A minibinder against a Ferritin/DPS domain-containing protein

The target, from Secundilactobacillus collinoides: MSKSKQEVVGMLQAYVTAVTANAINHQFQAQVFGNQGFRKLQKKYDRHATEELDFVTKAIDRMLDLGGDVKQEAAPEQPVITDFLTYLKADADKQTAGMQVLEQQVNHDNFDVTTYDLLKDYYIDEDEDLNWDLQTLDLIDQIGIQNYLTKQL

The starting binder, 70 residues long: GEKLSKEELLARLKELKKQAEATDDVAEAKRIEDEVYRLLKANPFFLTAAYITSAMDVLIRANRVIKTNG

Folding the sequences together gives this model.
Amino acid sequence: MSKSKQEVVGMLQAYVTAVTANAINHQFQAQVFGNQGFRKLQKKYDRHATEELDFVTKAIDRMLDLGGDVKQEAAPEQPVITDFLTYLKADADKQTAGMQVLEQQVNHDNFDVTTYDLLKDYYIDEDEDLNWDLQTLDLIDQIGIQNYLTKQL
Amino acid sequence: GEKLSKEELLARLKELKKQAEATDDVAEAKRIEDEVYRLLKANPFFLTAAYITSAMDVLIRANRVIKTNG
């Protein structure tokens, strides 16, 4: 049996809180990289943040449809990392762990079909972003960070 | 099987993080990951942002051991 509506609302609230914080951090990172002149990196992380906030919007709508309340909870401070390579490694590690957690939680034992589909779509989006991180790290290994950053202007 | 309070769950994850920080052994790191997965599956009702963050911290540490030494 799926979890109760209130249990599902609580679980969605956790993701709303965590993903909102991640989205805002991505917006901060986008501005930092844009200030450094790397407009392609700015666009990449602004788009990622937009996708995360779109998920948050959908998750809130689902919480309300289930009859739940929504909270704006405090989240721990996240670092802003000015060195792109250092940031990319940290973000890849974080996204890998986040997907590992999500994979253990997103199943039909926990969620009705509608909620499952929402979380599955989020998982797919995050998988694409992780693949980009890993491919970018591999590319930097091949051509060097300076050559890579020249292409990000 | 043991039921865990929200606080007991977070304490367990904090202990697993210390274990992951203390080891370079791939087999131990994989055991730690399996324990995190077991805790996540067994305790879905207590999902919070703090719980997600704590589980992620353990996995990040264990993944680094596996990547570096595996």

The site is a largely helical surface. Helix 2 of the binder lays Tyr37, Leu40 and Lys41 against a glutamine-rich patch of the target, made of Gln100, Val101, Gln104 and Gln105. The following loop brings binder Phe45 and Leu47 to target Lys3, Glu7 and Met11. Helix 3 then runs from target Ala14, Tyr15 and Thr17, across Ala97 and Gly98, to the charged pair Asp93 and Lys94.

All structures and binding outcomes here are computed predictions, with no experimental measurement behind them. Each candidate is compared with the parent sequence, the best design up to that point.

Candidate 1. After Y37V, the predicted affinity for the target is lower. In helix 2, binder Tyr37 hydrogen-bonds to target Gln100 and rests against Gln104. Valine keeps only the Gln104 contact, and although binder Glu33 takes up a hydrogen bond to Gln100, the short, branched side chain probably covers too little of the patch. The swap is dropped.

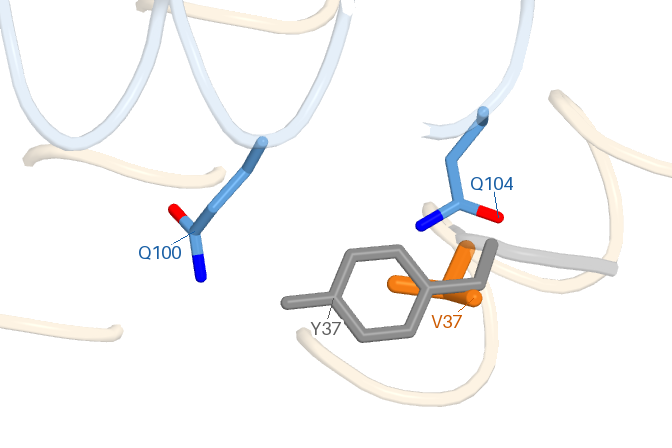
Y37V beside target Gln100 and Gln104, with the old side chain in gray, the new one in orange and target residues in blue. Each close-up shows one of several predicted models, with close polar atoms joined by dashes; the text goes by what most predictions agree on, which may be fewer bonds.

Candidate 2. Carrying A49S, the binder is expected to attach to the target with about equal firmness. Alanine and serine at this helix 3 position both lie against target Thr17, and the added hydroxyl finds no hydrogen-bond partner on the target. The parent sequence keeps Ala49.

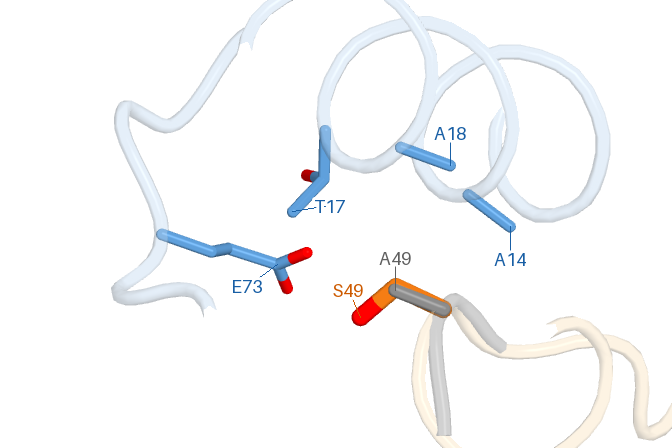
A49S with target Ala14, Thr17, Ala18 and Glu73.

Candidate 3. In this binder, L40K sharply reduces predicted binding. Leu40 of helix 2 touches target Val101 and Gln104 and makes a backbone hydrogen bond to Gln105. The lysine variant cannot be placed reliably on the target, so its contacts are unknown. A long, charged side chain may be costly to bury beside Val101, and the swap is discarded.

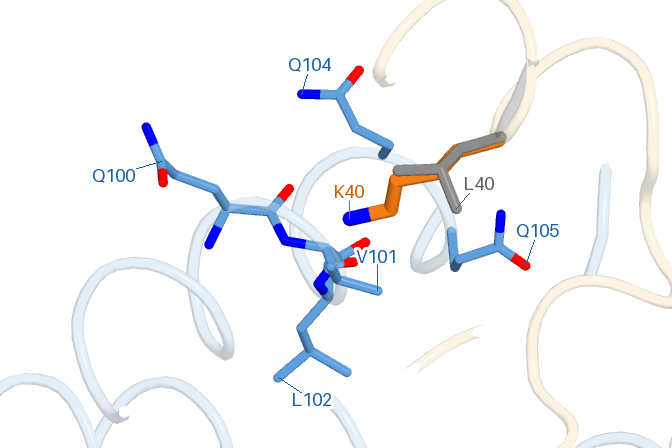
L40K laid onto the parent's pose, with target Gln100, Val101, Leu102, Gln104 and Gln105.

Candidate 4. When F46S is introduced, the modelled complex with the target is tighter. Neither phenylalanine nor serine at this binder loop position makes a lasting contact with the target, so the contacts do not explain the gain. A small polar residue may simply suit the loop better. Ser46 enters the parent sequence.

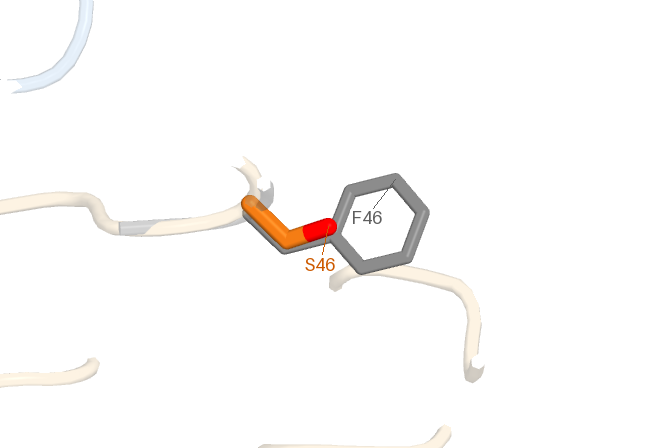
F46S, with no target residue near enough to be drawn.

Candidate 5. Following L40A/M56E, the target is predicted to be bound better than by the parent sequence. Binder Ala40 gives up target Val101 but still touches Gln104 and makes a backbone hydrogen bond to Gln105. In helix 3, Glu56 lies over target Ala97 and Gly98 as methionine did, and turns a packing contact with Lys94 into a salt bridge. Elsewhere, binder Tyr37 settles against target Gln100 and binder Ile52 reaches Ala18, while binder Lys41 leaves Gln104 and binder Leu47 leaves Met11 and Ala14. Both swaps are carried forward, though this comparison cannot divide the credit between them.

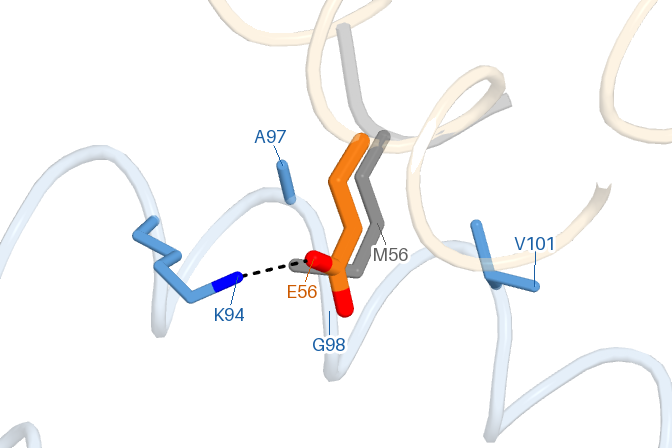
M56E with target Lys94, Ala97, Gly98 and Val101.

Candidate 6. After A49S, now made in the new parent sequence, the computed affinity is about the same. Serine keeps the contact with target Thr17 and adds Ala14, while the salt bridge from binder Glu56 to target Lys94 is lost. These changes may offset each other, or both may matter little. Ala49 stays.

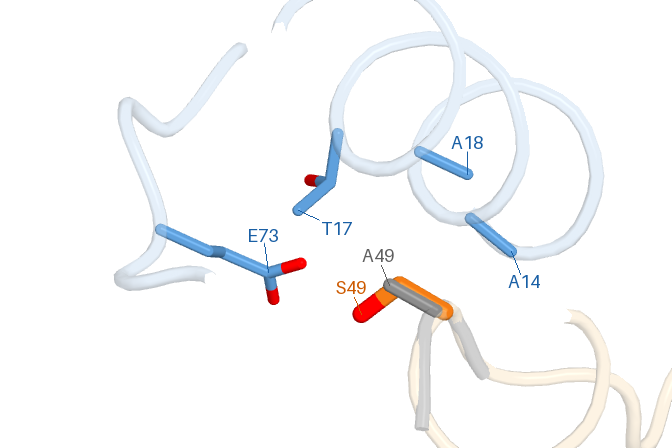
A49S in the later parent, with target Ala14, Thr17, Ala18 and Glu73.

Candidate 7. Carrying F45D, the binder is predicted to attach less firmly. The ring of Phe45, in the binder loop, nestles against target Glu7, Val8 and Phe111. Aspartate retains only Glu7 and puts a negative charge beside it. Lost nonpolar contact and repulsion are both plausible costs, and new contacts from binder Pro44 and Leu47 around target Met11 and Ala14 do not make up the difference. The swap is set aside.

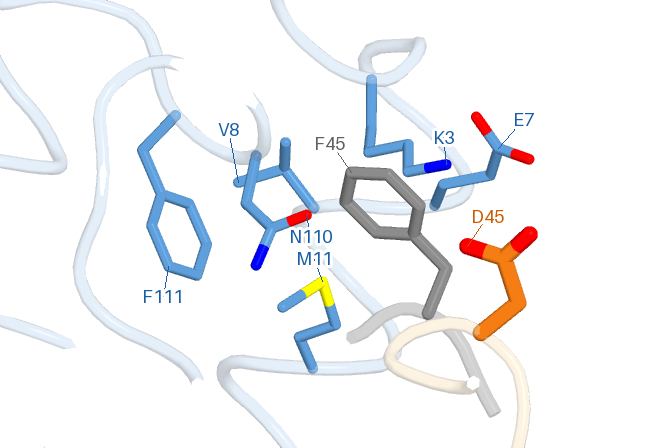
F45D with target Lys3, Glu7, Val8, Met11, Asn110 and Phe111.

Candidate 8. When F45Y is introduced, the modelled complex is weaker. Tyrosine keeps target Glu7 and Phe111, touches Asn110 and hydrogen-bonds to its backbone, but no longer meets Val8. Both replacements of binder Phe45 add polarity and lose Val8, which suggests that a nonpolar fit is worth more here than an extra hydrogen bond. Phe45 is retained.

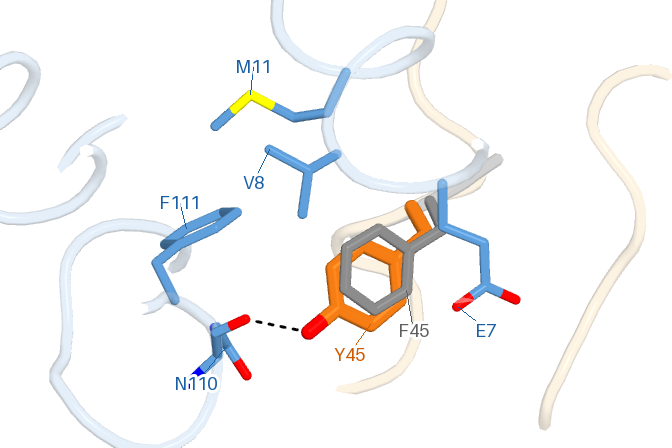
F45Y with target Glu7, Val8, Met11, Asn110 and Phe111.

Candidate 9. In this binder, Y37L boosts predicted binding. Leucine cannot make tyrosine's hydrogen bond to target Gln100, but it stays against Gln100 and Gln104 and also reaches Val101. Binder Glu33 takes over the hydrogen bond, binder Lys41 returns to Gln104, and binder Ile52 loses Ala18. Valine also brought in Glu33, albeit in an earlier parent, so leucine's advantage probably lies in its longer nonpolar reach. Leu37 joins the parent sequence.

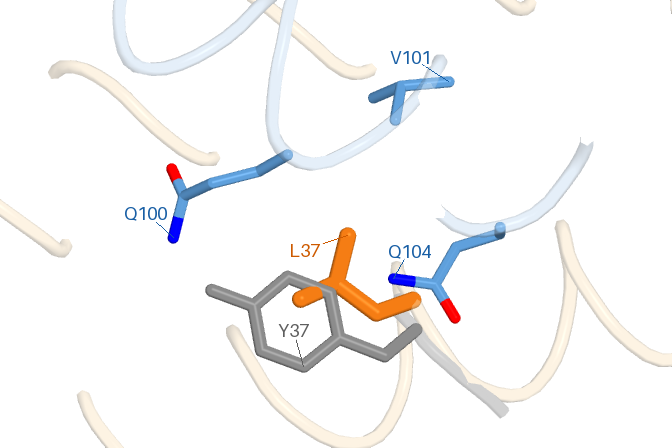
Y37L with target Gln100, Val101 and Gln104.

Candidate 10. Following E33M/R64F, the target is expected to be bound less well than by the parent sequence. In helix 2, Met33 only grazes target Gln100, to which glutamate was hydrogen-bonded. In helix 3, Phe64 finds no stable contact, whereas arginine formed a salt bridge with target Asp93. Either lost polar pairing could account for the decline, and neither swap is kept.

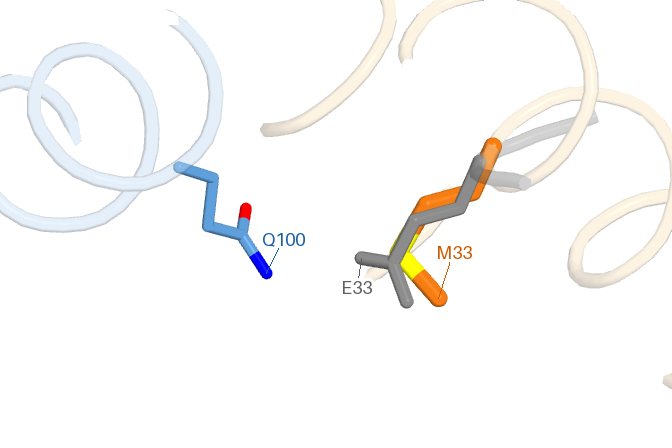
E33M with target Gln100.

Candidate 11. After A40L, the predicted affinity is much lower. The restored leucine regains target Val101 and keeps Gln104 and the backbone bond to Gln105, and binder Leu59 picks up Gln100. However, binder Leu37 loses Val101 and binder Lys41 loses Gln104, as though the two leucines compete for the same space. This single swap shows that alanine is favored in the present background, although it may have mattered less beside Tyr37. Ala40 stays.

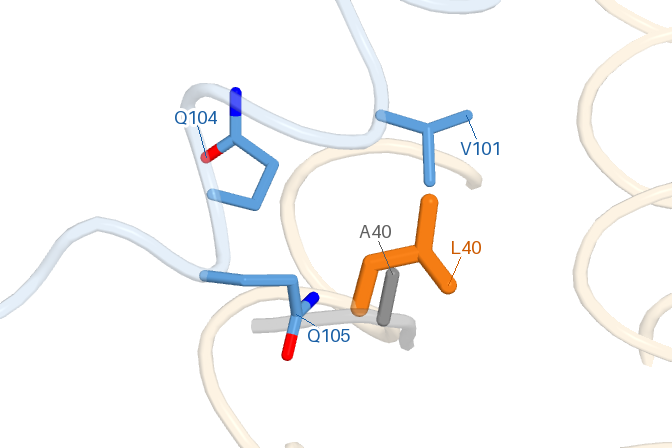
A40L with target Val101, Gln104 and Gln105.

Candidate 12. Carrying N63H, the binder is expected to hold the target about as firmly as before. Asparagine and histidine at this helix 3 position each hydrogen-bond to target Gln100, so the imidazole appears to stand in adequately for the amide. The parent sequence keeps Asn63.

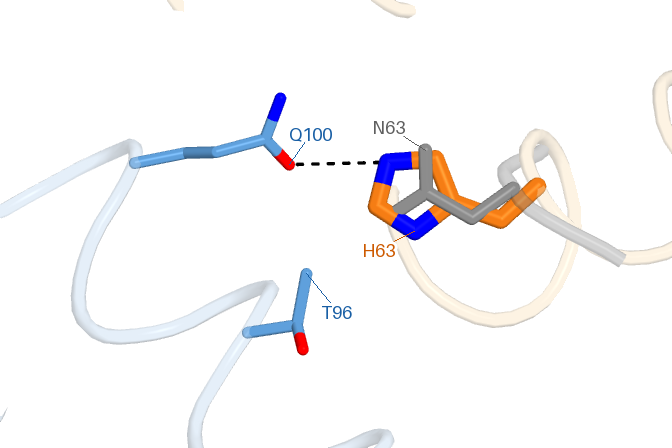
N63H with target Thr96 and Gln100.

Candidate 13. In this binder, K41E/P44R greatly reduces computed binding. Lys41 of helix 2 lies against target Gln104, which glutamate scarcely reaches. In the loop, Arg44 keeps proline's contact with target Asn110 and adds a hydrogen bond to it, but brings a positive charge near target Lys3. Binder Leu37 also loses Val101, and binder Ala40 its backbone bond to Gln105. Repulsion, a looser loop or a shift of helix 2 could each contribute. The effects of the two swaps cannot be separated, and both are dropped.

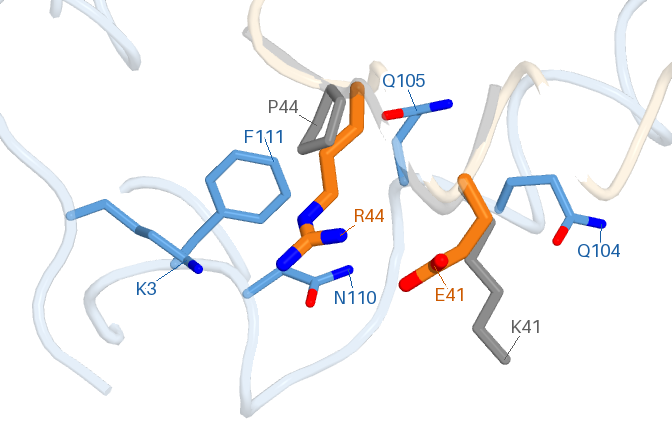
K41E/P44R with target Lys3, Gln104, Gln105, Asn110 and Phe111.

Candidate 14. When E33D is introduced, the predicted complex is far weaker. Binder Glu33 hydrogen-bonds to target Gln100, and aspartate offers the same charge on a chain one methylene shorter. It may fall short of that partner, but the variant yields no trustworthy binding geometry against which to check this idea. Glu33 is retained.

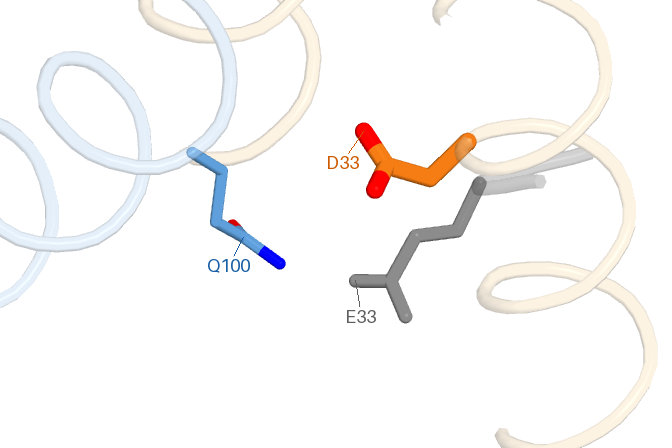
E33D laid onto the parent's pose, with target Gln100.

Candidate 15. Following P44T, the target is predicted to be bound less well than by the parent sequence. Proline rests on target Asn110, whereas threonine meets Gln105 instead. Binder Ala40 loses its hold on Gln104 and Gln105, and binder Leu47 also leaves Gln105. Binder Phe45 gains target Lys3 and Met11, while the binder's own Lys3 comes near the like-charged target Lys3. Proline's rigid ring plausibly keeps this region in register, and it stays.

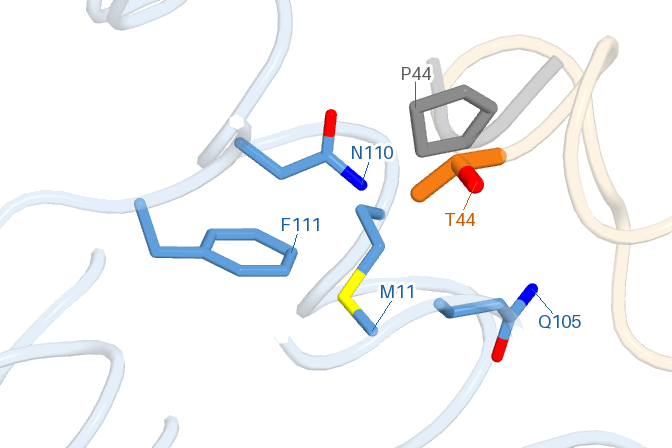
P44T with target Met11, Gln105, Asn110 and Phe111.

Candidate 16. After I52F, the computed affinity is much lower. Ile52 of helix 3 sits against target Ala14 and Tyr15. Phenylalanine keeps both and extends to Ala18 and Val101, and binder Phe45 gains target Lys3 and Met11, yet the backbone bond from binder Ala40 to target Gln105 is lost. The bulky ring may wedge the surfaces out of alignment even as it touches more of the target. The swap is not adopted.

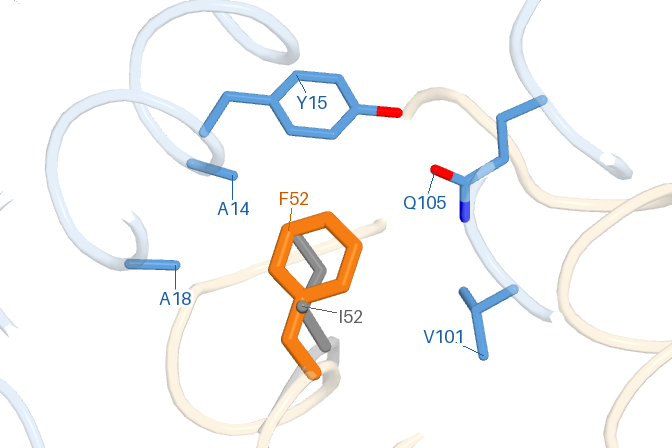
I52F with target Ala14, Tyr15, Ala18, Val101 and Gln105.

The best design overall is candidate 9, which differs from the start by Y37L/L40A/F46S/M56E. It is predicted to bind far better than the starting binder, and its interface is modelled with confidence.

Its sequence: GEKLSKEELLARLKELKKQAEATDDVAEAKRIEDEVLRLAKANPFSLTAAYITSAEDVLIRANRVIKTNG

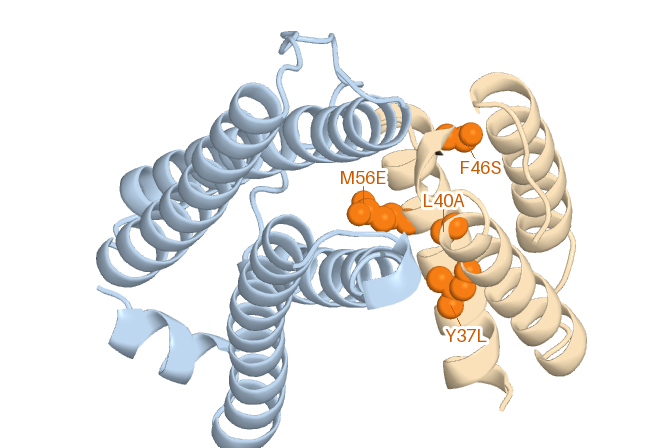
The whole final complex, with the target in pale blue, the binder in pale orange and the side chains that differ from the start as orange spheres.

At the target's glutamine-rich patch, the predictions favor a binder with leucine at 37 to reach target Val101, and a small alanine at 40 that appears to leave it room. Target Gln100 takes hydrogen bonds from binder Glu33 and from position 63, where asparagine and histidine serve about equally, while binder Lys41 lies along target Gln104. In the binder loop, the preferred residues are proline at 44, phenylalanine at 45 against target Val8 and Phe111, and serine over phenylalanine at 46.

Along helix 3, the favored design has a small residue at 49 and isoleucine at 52 against target Ala14 and Tyr15, with Leu59 and Ile60 adding nonpolar packing. Binder Glu56 and Arg64 pair with target Lys94 and Asp93, although neither binder position is tested alone.

The predictions disfavor extra bulk at binder positions 40 and 52, a side chain as short as aspartate at 33 or valine at 37, polar groups at 45 and the loss of Pro44. Like charges near target Lys3 or Glu7 also accompany poorer results. On this surface, a side chain that fits with its neighbors appears to be worth more than one that merely touches more of the target.